Interviewer: The target is a DUF4390 domain-containing protein from a Spirochaetaceae bacterium.

Target sequence: MRYRVVLLGIVLLVSAALWGQNQTVPRGFRAIQLGLPLEEVQQLLIEDSNFSYRGDPDVSLLPASGNRVIESGGYTFIRRAWFQFRDEALFSITLALNPDELDHYGMYTALVERYGEPLSLSPRIVVWESEQTRLTLERPLTVKYVDRAGFDELLEQGRLQESVRELSRRQFIDQF

Starting minibinder: SISVSELGFLDALYRIFFGGEDPDEVLVELSKKIKGISREELLELKRRMEKAKSEEERLDIADDFFKKVEERLEQ

Backbone model:
Amino acid sequence: MRYRVVLLGIVLLVSAALWGQNQTVPRGFRAIQLGLPLEEVQQLLIEDSNFSYRGDPDVSLLPASGNRVIESGGYTFIRRAWFQFRDEALFSITLALNPDELDHYGMYTALVERYGEPLSLSPRIVVWESEQTRLTLERPLTVKYVDRAGFDELLEQGRLQESVRELSRRQFIDQF
Amino acid sequence: SISVSELGFLDALYRIFFGGEDPDEVLVELSKKIKGISREELLELKRRMEKAKSEEERLDIADDFFKKVEERLEQ
């Protein structure tokens, strides 16, 4: 009797340990990885069915920095995406997801199941990190991959996480 | 960092704030582990969330409560 209870407890503990393994935060979305050069990201966007990438019309320069950015449309699940380059390498990926097809809580539970306990959790932003990548889930329904070393460098220089926001503001203002 | 039990509690708060669900027995049991947060307190915050006029107001209410919870967890 008692040895069967102990054996069941041991099996449950081992099973829980096996099921509790989480994947490392990836360095990017699907084949599109941080660190890649612009030309390779362009080819990958052409090949990825999530994006309605048009080619050179979707490529622009950030006015303040001169850094390249790709702004692509998407289809069912992605409303829009931004690929920001720094030092000739992909620095960040921003995916604005479609709230008609996905919800924030569903994304939250999926990412927790995949990557485990977040580094920080709040109503507006959830953060996971690996050694090389900062992954965030934000409201409104946005997923970001950012090069961790580059992100830390910008924070050290007194710059806040305004790079993507500045891009959006400048792109909008440029339409007037 | 956040423990497994703390993540489960924050996940349950998310369901209450954004999913429109009532607290269940598991959430009530978890809330007893955090000093000074009662079931009645959670229900009152749910009522505030339901009365909020915008998503921004709901997020502000949730942000304030999450900060309170985090402070109590660190004690």

Designer: Every structure and every effect on binding described here is computed rather than measured.

Interviewer: What does S1T/E55->K/A62->D, in full S1->T/E55->K/A62->D, do to the starting binder?

Designer: Predicted binding is greatly reduced. Binder E55 forms a salt bridge with target R139, which lysine would probably repel, and aspartate puts a charge where A62 meets the nonpolar ring of target P123. S1 has no stable contact. The variant has no reliable placement, so these explanations are inferences.

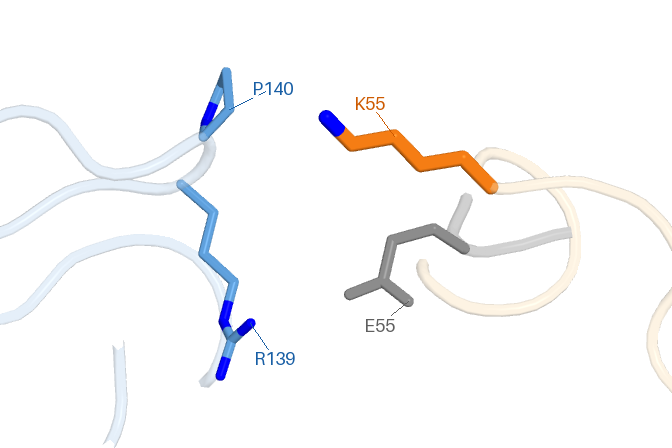
E55->K overlaid on the reference pose near target R139 and P140, with the old side chain gray, the new one orange and target residues blue. Here and below, any dashes link polar atoms that lie close in one sampled model; the discussion ignores those that don't recur across predictions.

Interviewer: And I2->Q/G8->A/A12->V?

Designer: Predicted binding is essentially unchanged. None of the original residues holds a steady contact. Now Q2 lies against target S120 and hydrogen-bonds to the L121 backbone, V12 meets target I10, and A8 stays free. But the binder shifts, and Y14 and E55 lose their bonds to target R139, perhaps cancelling the gains. The starting design remains the reference.

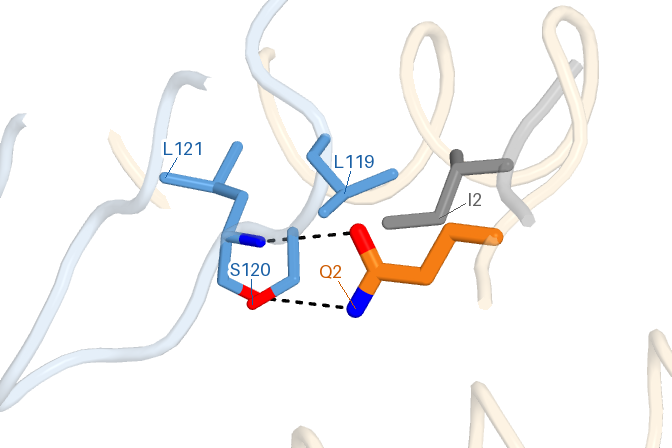
I2->Q beside target L119, S120 and L121, with the old binder overlaid on the new pose.

Interviewer: How does D11->Y/L59->E/D63->L fare?

Designer: It sharply reduces predicted binding, leaving the pose uncertain. Binder D11 only grazes target Y108, so tyrosine may not fit. Glutamate replaces the leucine resting against target R124 and R139, while leucine at 63 cannot keep the salt bridge to R124.

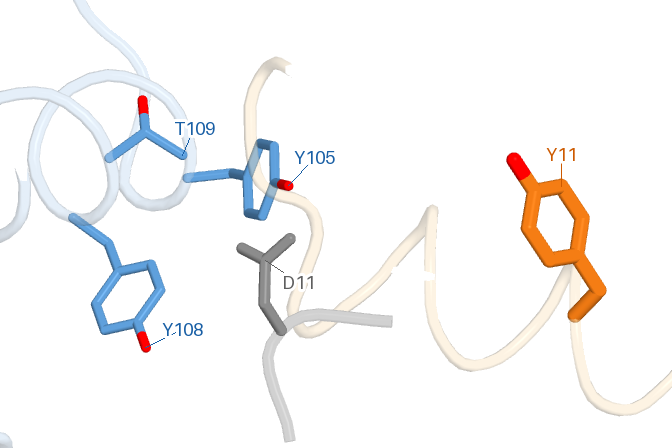
D11->Y overlaid on the reference pose near target Y105, Y108 and T109.

Interviewer: What about L10->I/A62->L/F66->D?

Designer: Modelled binding falls a long way, with no dependable pose. Binder A62 and F66 both sit against target P123. Leucine may crowd it, and aspartate removes an aromatic face well suited to proline. L10, which brushes target L121, changes more conservatively.

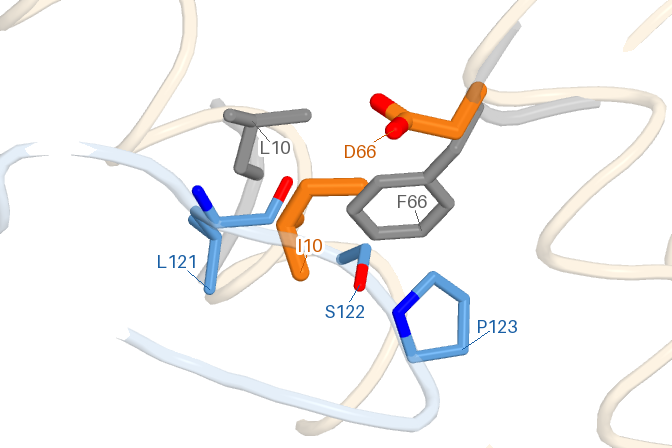
F66->D and L10->I overlaid on the reference pose near target L121, S122 and P123.

Interviewer: What comes of E55->D/L59->E/F66->H?

Designer: A large reduction in predicted binding, without a clear placement. Aspartate keeps the charge of binder E55 but may fall short of target R139. The other substitutions put more polar groups against target R124, R139 and P123, probably weakening the nonpolar contact there.

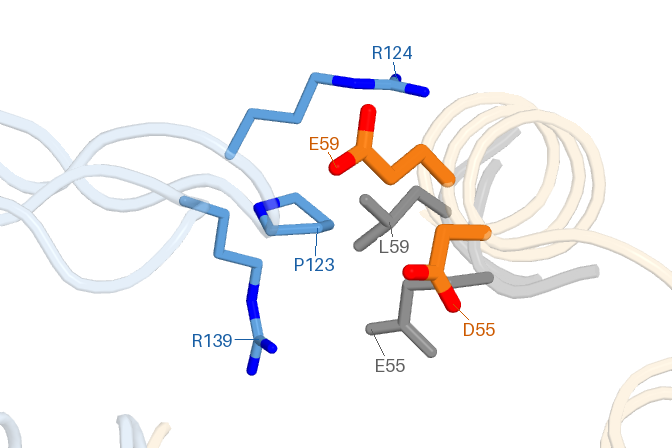
L59->E and E55->D overlaid on the reference pose near target P123, R124 and R139.

Interviewer: And E21->K/I34->P, in the binder's loops?

Designer: Predicted binding stays about level, so the reference stands. Neither original residue engages the target. The pose moves and K21 skims target Y105, while P34 stays out of contact, which suggests both positions are peripheral.

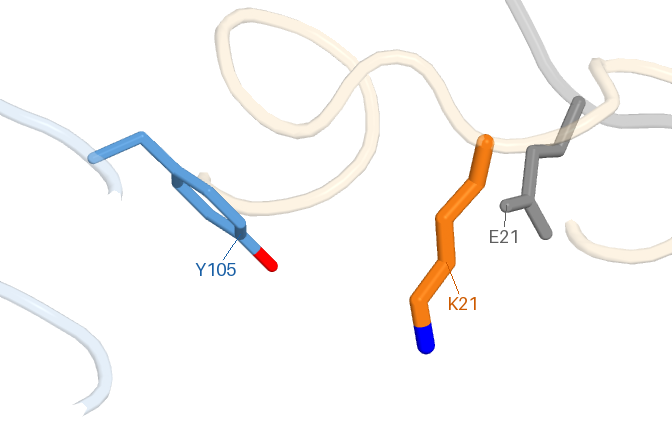
E21->K beside target Y105.

Interviewer: What happens with P23->V/L45->V/D60->E?

Designer: Predicted binding is improved, and this becomes the reference. Binder positions 23 and 45 make no lasting target contact before or after, and the salt bridge from D60 to target R124 fades to a light touch with glutamate. As the pose shifts, binder R15 loosens from target Y105, L59 from R124, and E55 loses its bridge to R139. These contacts do not explain the gain.

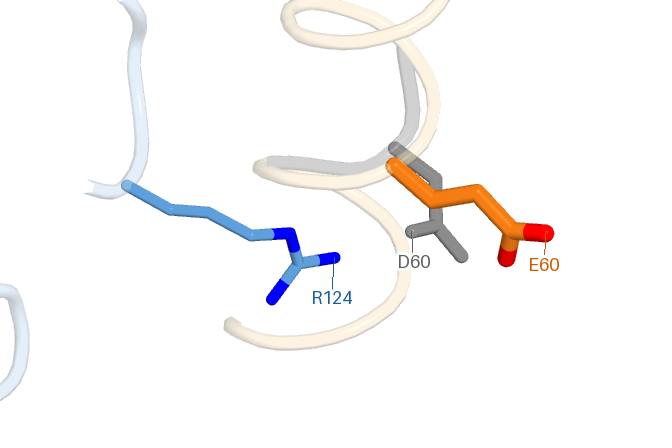
D60->E beside target R124.

Interviewer: On that reference, what does E56->M/L59->Y do?

Designer: Expected binding drops steeply, and the pose becomes unreliable. Methionine cannot maintain binder E56's salt bridge with target R124, and tyrosine may be too bulky where L59 leans on target R139.

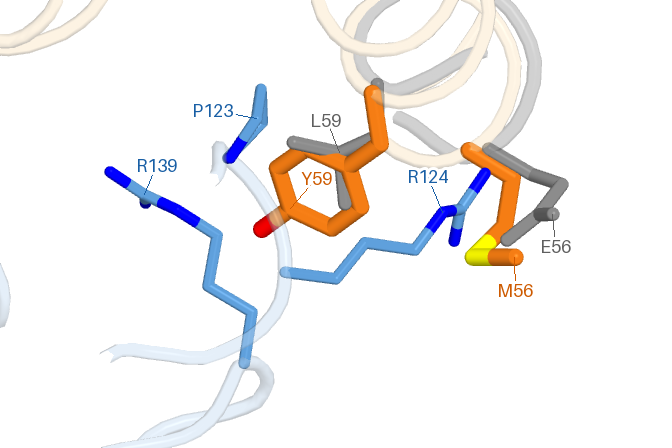
L59->Y and E56->M overlaid on the reference pose near target P123, R124 and R139.

Interviewer: How about L10->Y/Y14->W/F18->Q in the first helix?

Designer: Predicted binding is much reduced, with no settled placement. Binder Y14 hydrogen-bonds to target H104 and R139 and nestles against Y105, Y108 and L121. Tryptophan is larger and lacks its hydroxyl. Tyrosine at 10 may crowd target L121, and glutamine removes the F18 ring from target P123 and R139.

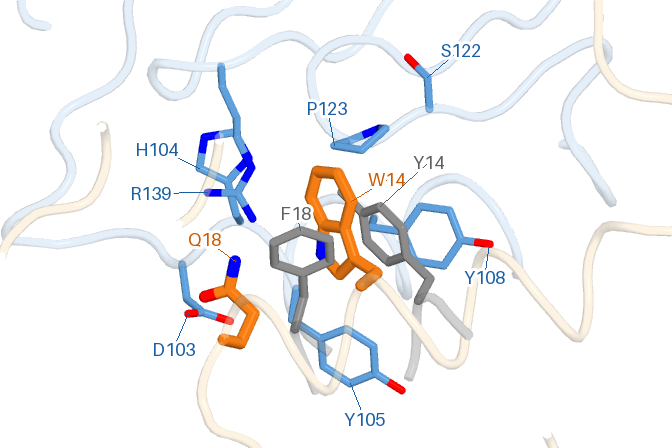
Y14->W and F18->Q among target H104, Y105, Y108, P123 and R139.

Interviewer: And F18->Y/L59->E/D63->G?

Designer: This brings a large loss of predicted binding and an undefined pose. Binder F18 gains a hydroxyl near target P123 and R139, and L59 gives up its nonpolar surface beside R139. D63 only brushes target S122, P123 and R124 here, but glycine could destabilize its helix.

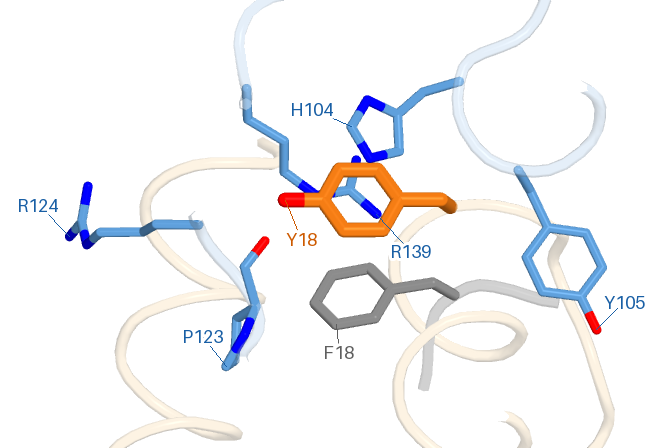
F18->Y overlaid on the reference pose near target Y105, P123 and R139.

Interviewer: What is the effect of V4->P/D63->A/F66->V?

Designer: Computed binding is greatly reduced, and no trustworthy pose emerges. Binder V4, close to target E117, and D63 contribute only light contacts. Valine probably cannot cover target P123 as F66 does, though proline might also disturb the first helix.

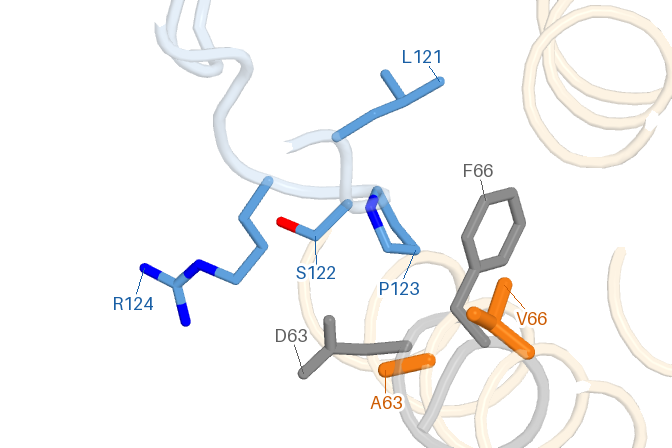
F66->V and D63->A near target L121, S122, P123 and R124.

Interviewer: What about R15->Y/L59->W/F66->V?

Designer: Predicted binding falls heavily, with the placement in doubt. Binder R15 only skims target Y105. Tryptophan adds considerable bulk beside target R139, while valine again removes the ring over P123. Either could be responsible.

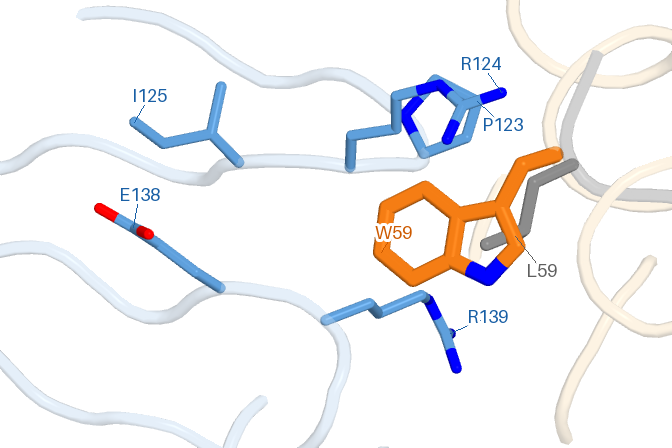
L59->W overlaid on the reference pose near target P123, R124 and R139.

Interviewer: And I2->L/Y14->L/L59->D?

Designer: The variant strongly reduces predicted binding and finds no dependable pose. Binder I2 hardly meets target L119, so that swap looks mild. Leucine at 14 loses both the aromatic ring and the hydrogen bonds to target H104 and R139, and aspartate at 59 offers R139 charge but little nonpolar surface.

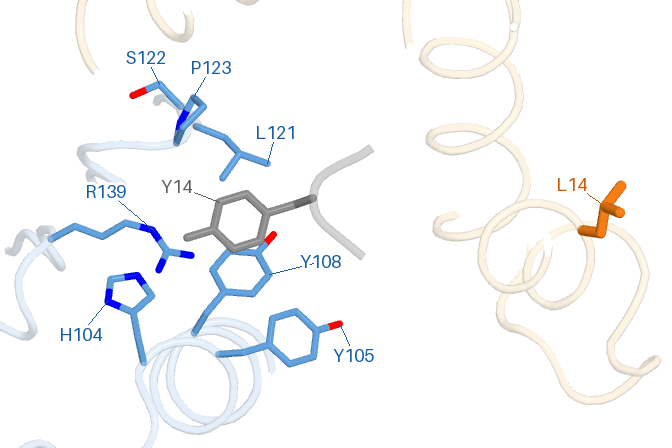
Y14->L overlaid on the reference pose near target H104, Y105, Y108 and R139.

Interviewer: How does I2->Q/D11->A do?

Designer: It improves predicted binding and is carried forward as the reference. Binder Q2 trades a glancing contact with target L119 for contact with S120 and a hydrogen bond to the L121 backbone, something isoleucine's side chain cannot offer. A11 loses aspartate's hydrogen bond to target Y108 and just brushes Y108 and L121. Binder L10 also loosens from L121, and Y14 loses its bond to target H104. Q2 plausibly helps, but it is not isolated, and its earlier variant showed no net gain.

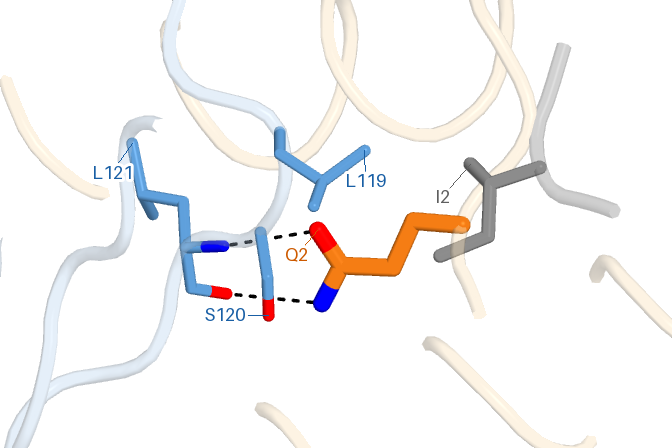
I2->Q beside target L119, S120 and L121, with the old binder overlaid on the new pose.

Interviewer: What does L7->A/E55->Y/F66->I do from there?

Designer: Predicted binding is reduced by a wide margin, and the pose is unresolved. Alanine would lose much of binder L7's contact with target E117, L119 and S120, and isoleucine may fit target L121 and P123 less well than F66. E55 by now only grazes target R139.

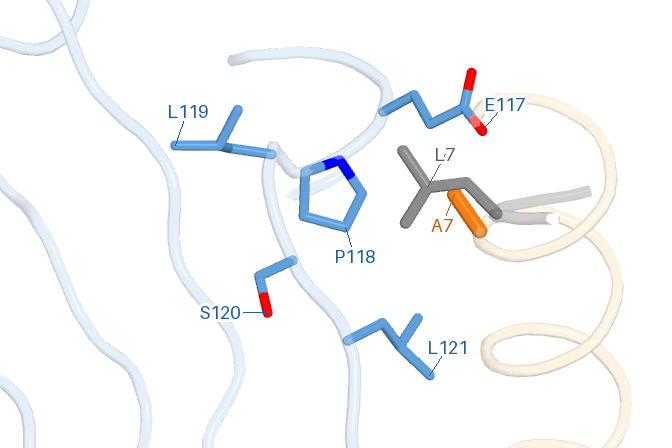
L7->A overlaid on the reference pose near target E117, L119 and S120.

Interviewer: And Q2->R/L59->F?

Designer: Predicted binding is much reduced, although a pose is retained. Binder R2 loses glutamine's hold on target S120 and L121, while F59 reaches P123 as well as R139. Binder L7 leaves target L119 and S120, Y14 switches its hydrogen bond from R139 to H104, and D63 settles against P123. The new contacts apparently fail to offset the losses.

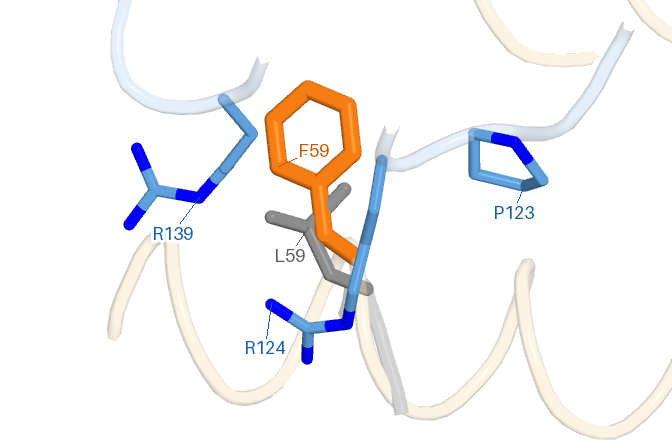
L59->F beside target P123, R124 and R139.

Interviewer: What about L7->V/G8->A/E70->L?

Designer: Predicted binding is improved, making this the reference. Binder V7 keeps target E117 and meets P118 in place of L119 and S120. A8 brushes E117 as glycine did, and L70 loses glutamate's faint contact with target L121. Alanine may steady the helix, or valine may fit better, but neither can be credited alone.

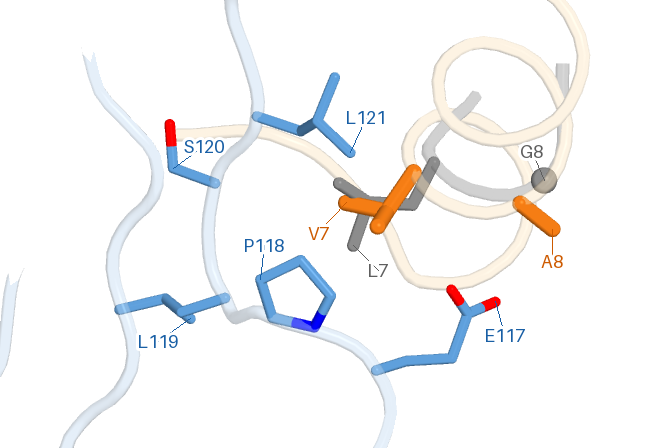
L7->V and G8->A beside target E117, P118, L119 and S120.

Interviewer: And F18->R/G19->F/D63->L?

Designer: Modelled binding is severely reduced, with no credible placement. Binder F18 rests against target Y105, P123 and R139, so arginine would bring like charges together. Phenylalanine at 19 may crowd Y105, and leucine removes the salt bridge that D63 makes with target R124 in this reference.

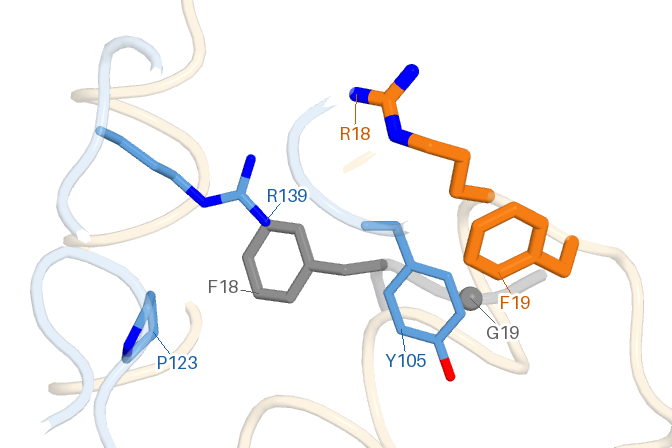
G19->F and F18->R overlaid on the reference pose near target Y105, P123 and R139.

Interviewer: Which design is best overall?

Designer: The one carrying I2->Q/L7->V/G8->A/D11->A/P23->V/L45->V/D60->E/E70->L. Its predicted binding is greatly improved over the start, and its interface is modelled with confidence.

Final sequence: SQSVSEVAFLAALYRIFFGGEDVDEVLVELSKKIKGISREELLEVKRRMEKAKSEEERLEIADDFFKKVLERLEQ

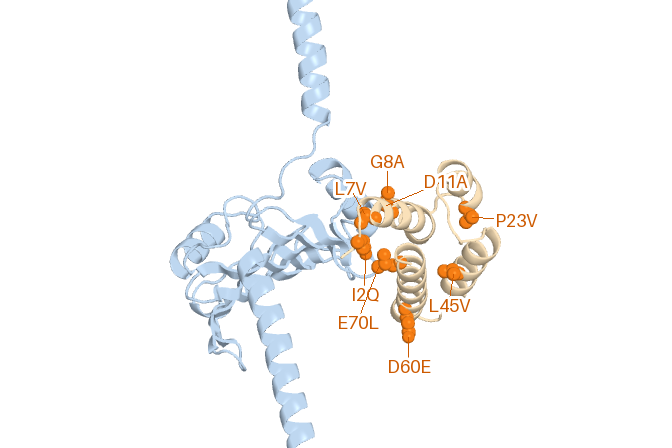
The final complex, with the target pale blue, the binder pale orange and side chains that differ from the start as orange spheres.

Interviewer: So what does this target want from a binder?

Designer: The predictions favor an aromatic and nonpolar core. Binder Y14 lies against target Y105, Y108 and L121 and hydrogen-bonds to R139. F18, F66 and the small A62 surround target P123, and L59 rests along R139. At the edges, they favor acidic E56 and D63 facing target R124, glutamine at 2 bonding to the L121 backbone, and valine at 7 against E117 and P118.

They disfavor variants that replace those aromatic residues, put charge or bulk at 59 or 62, strip the acids facing R124, or add positive charge near R139, although binder R58 is tolerated there. Because substitutions always come in groups, each individual preference remains an inference.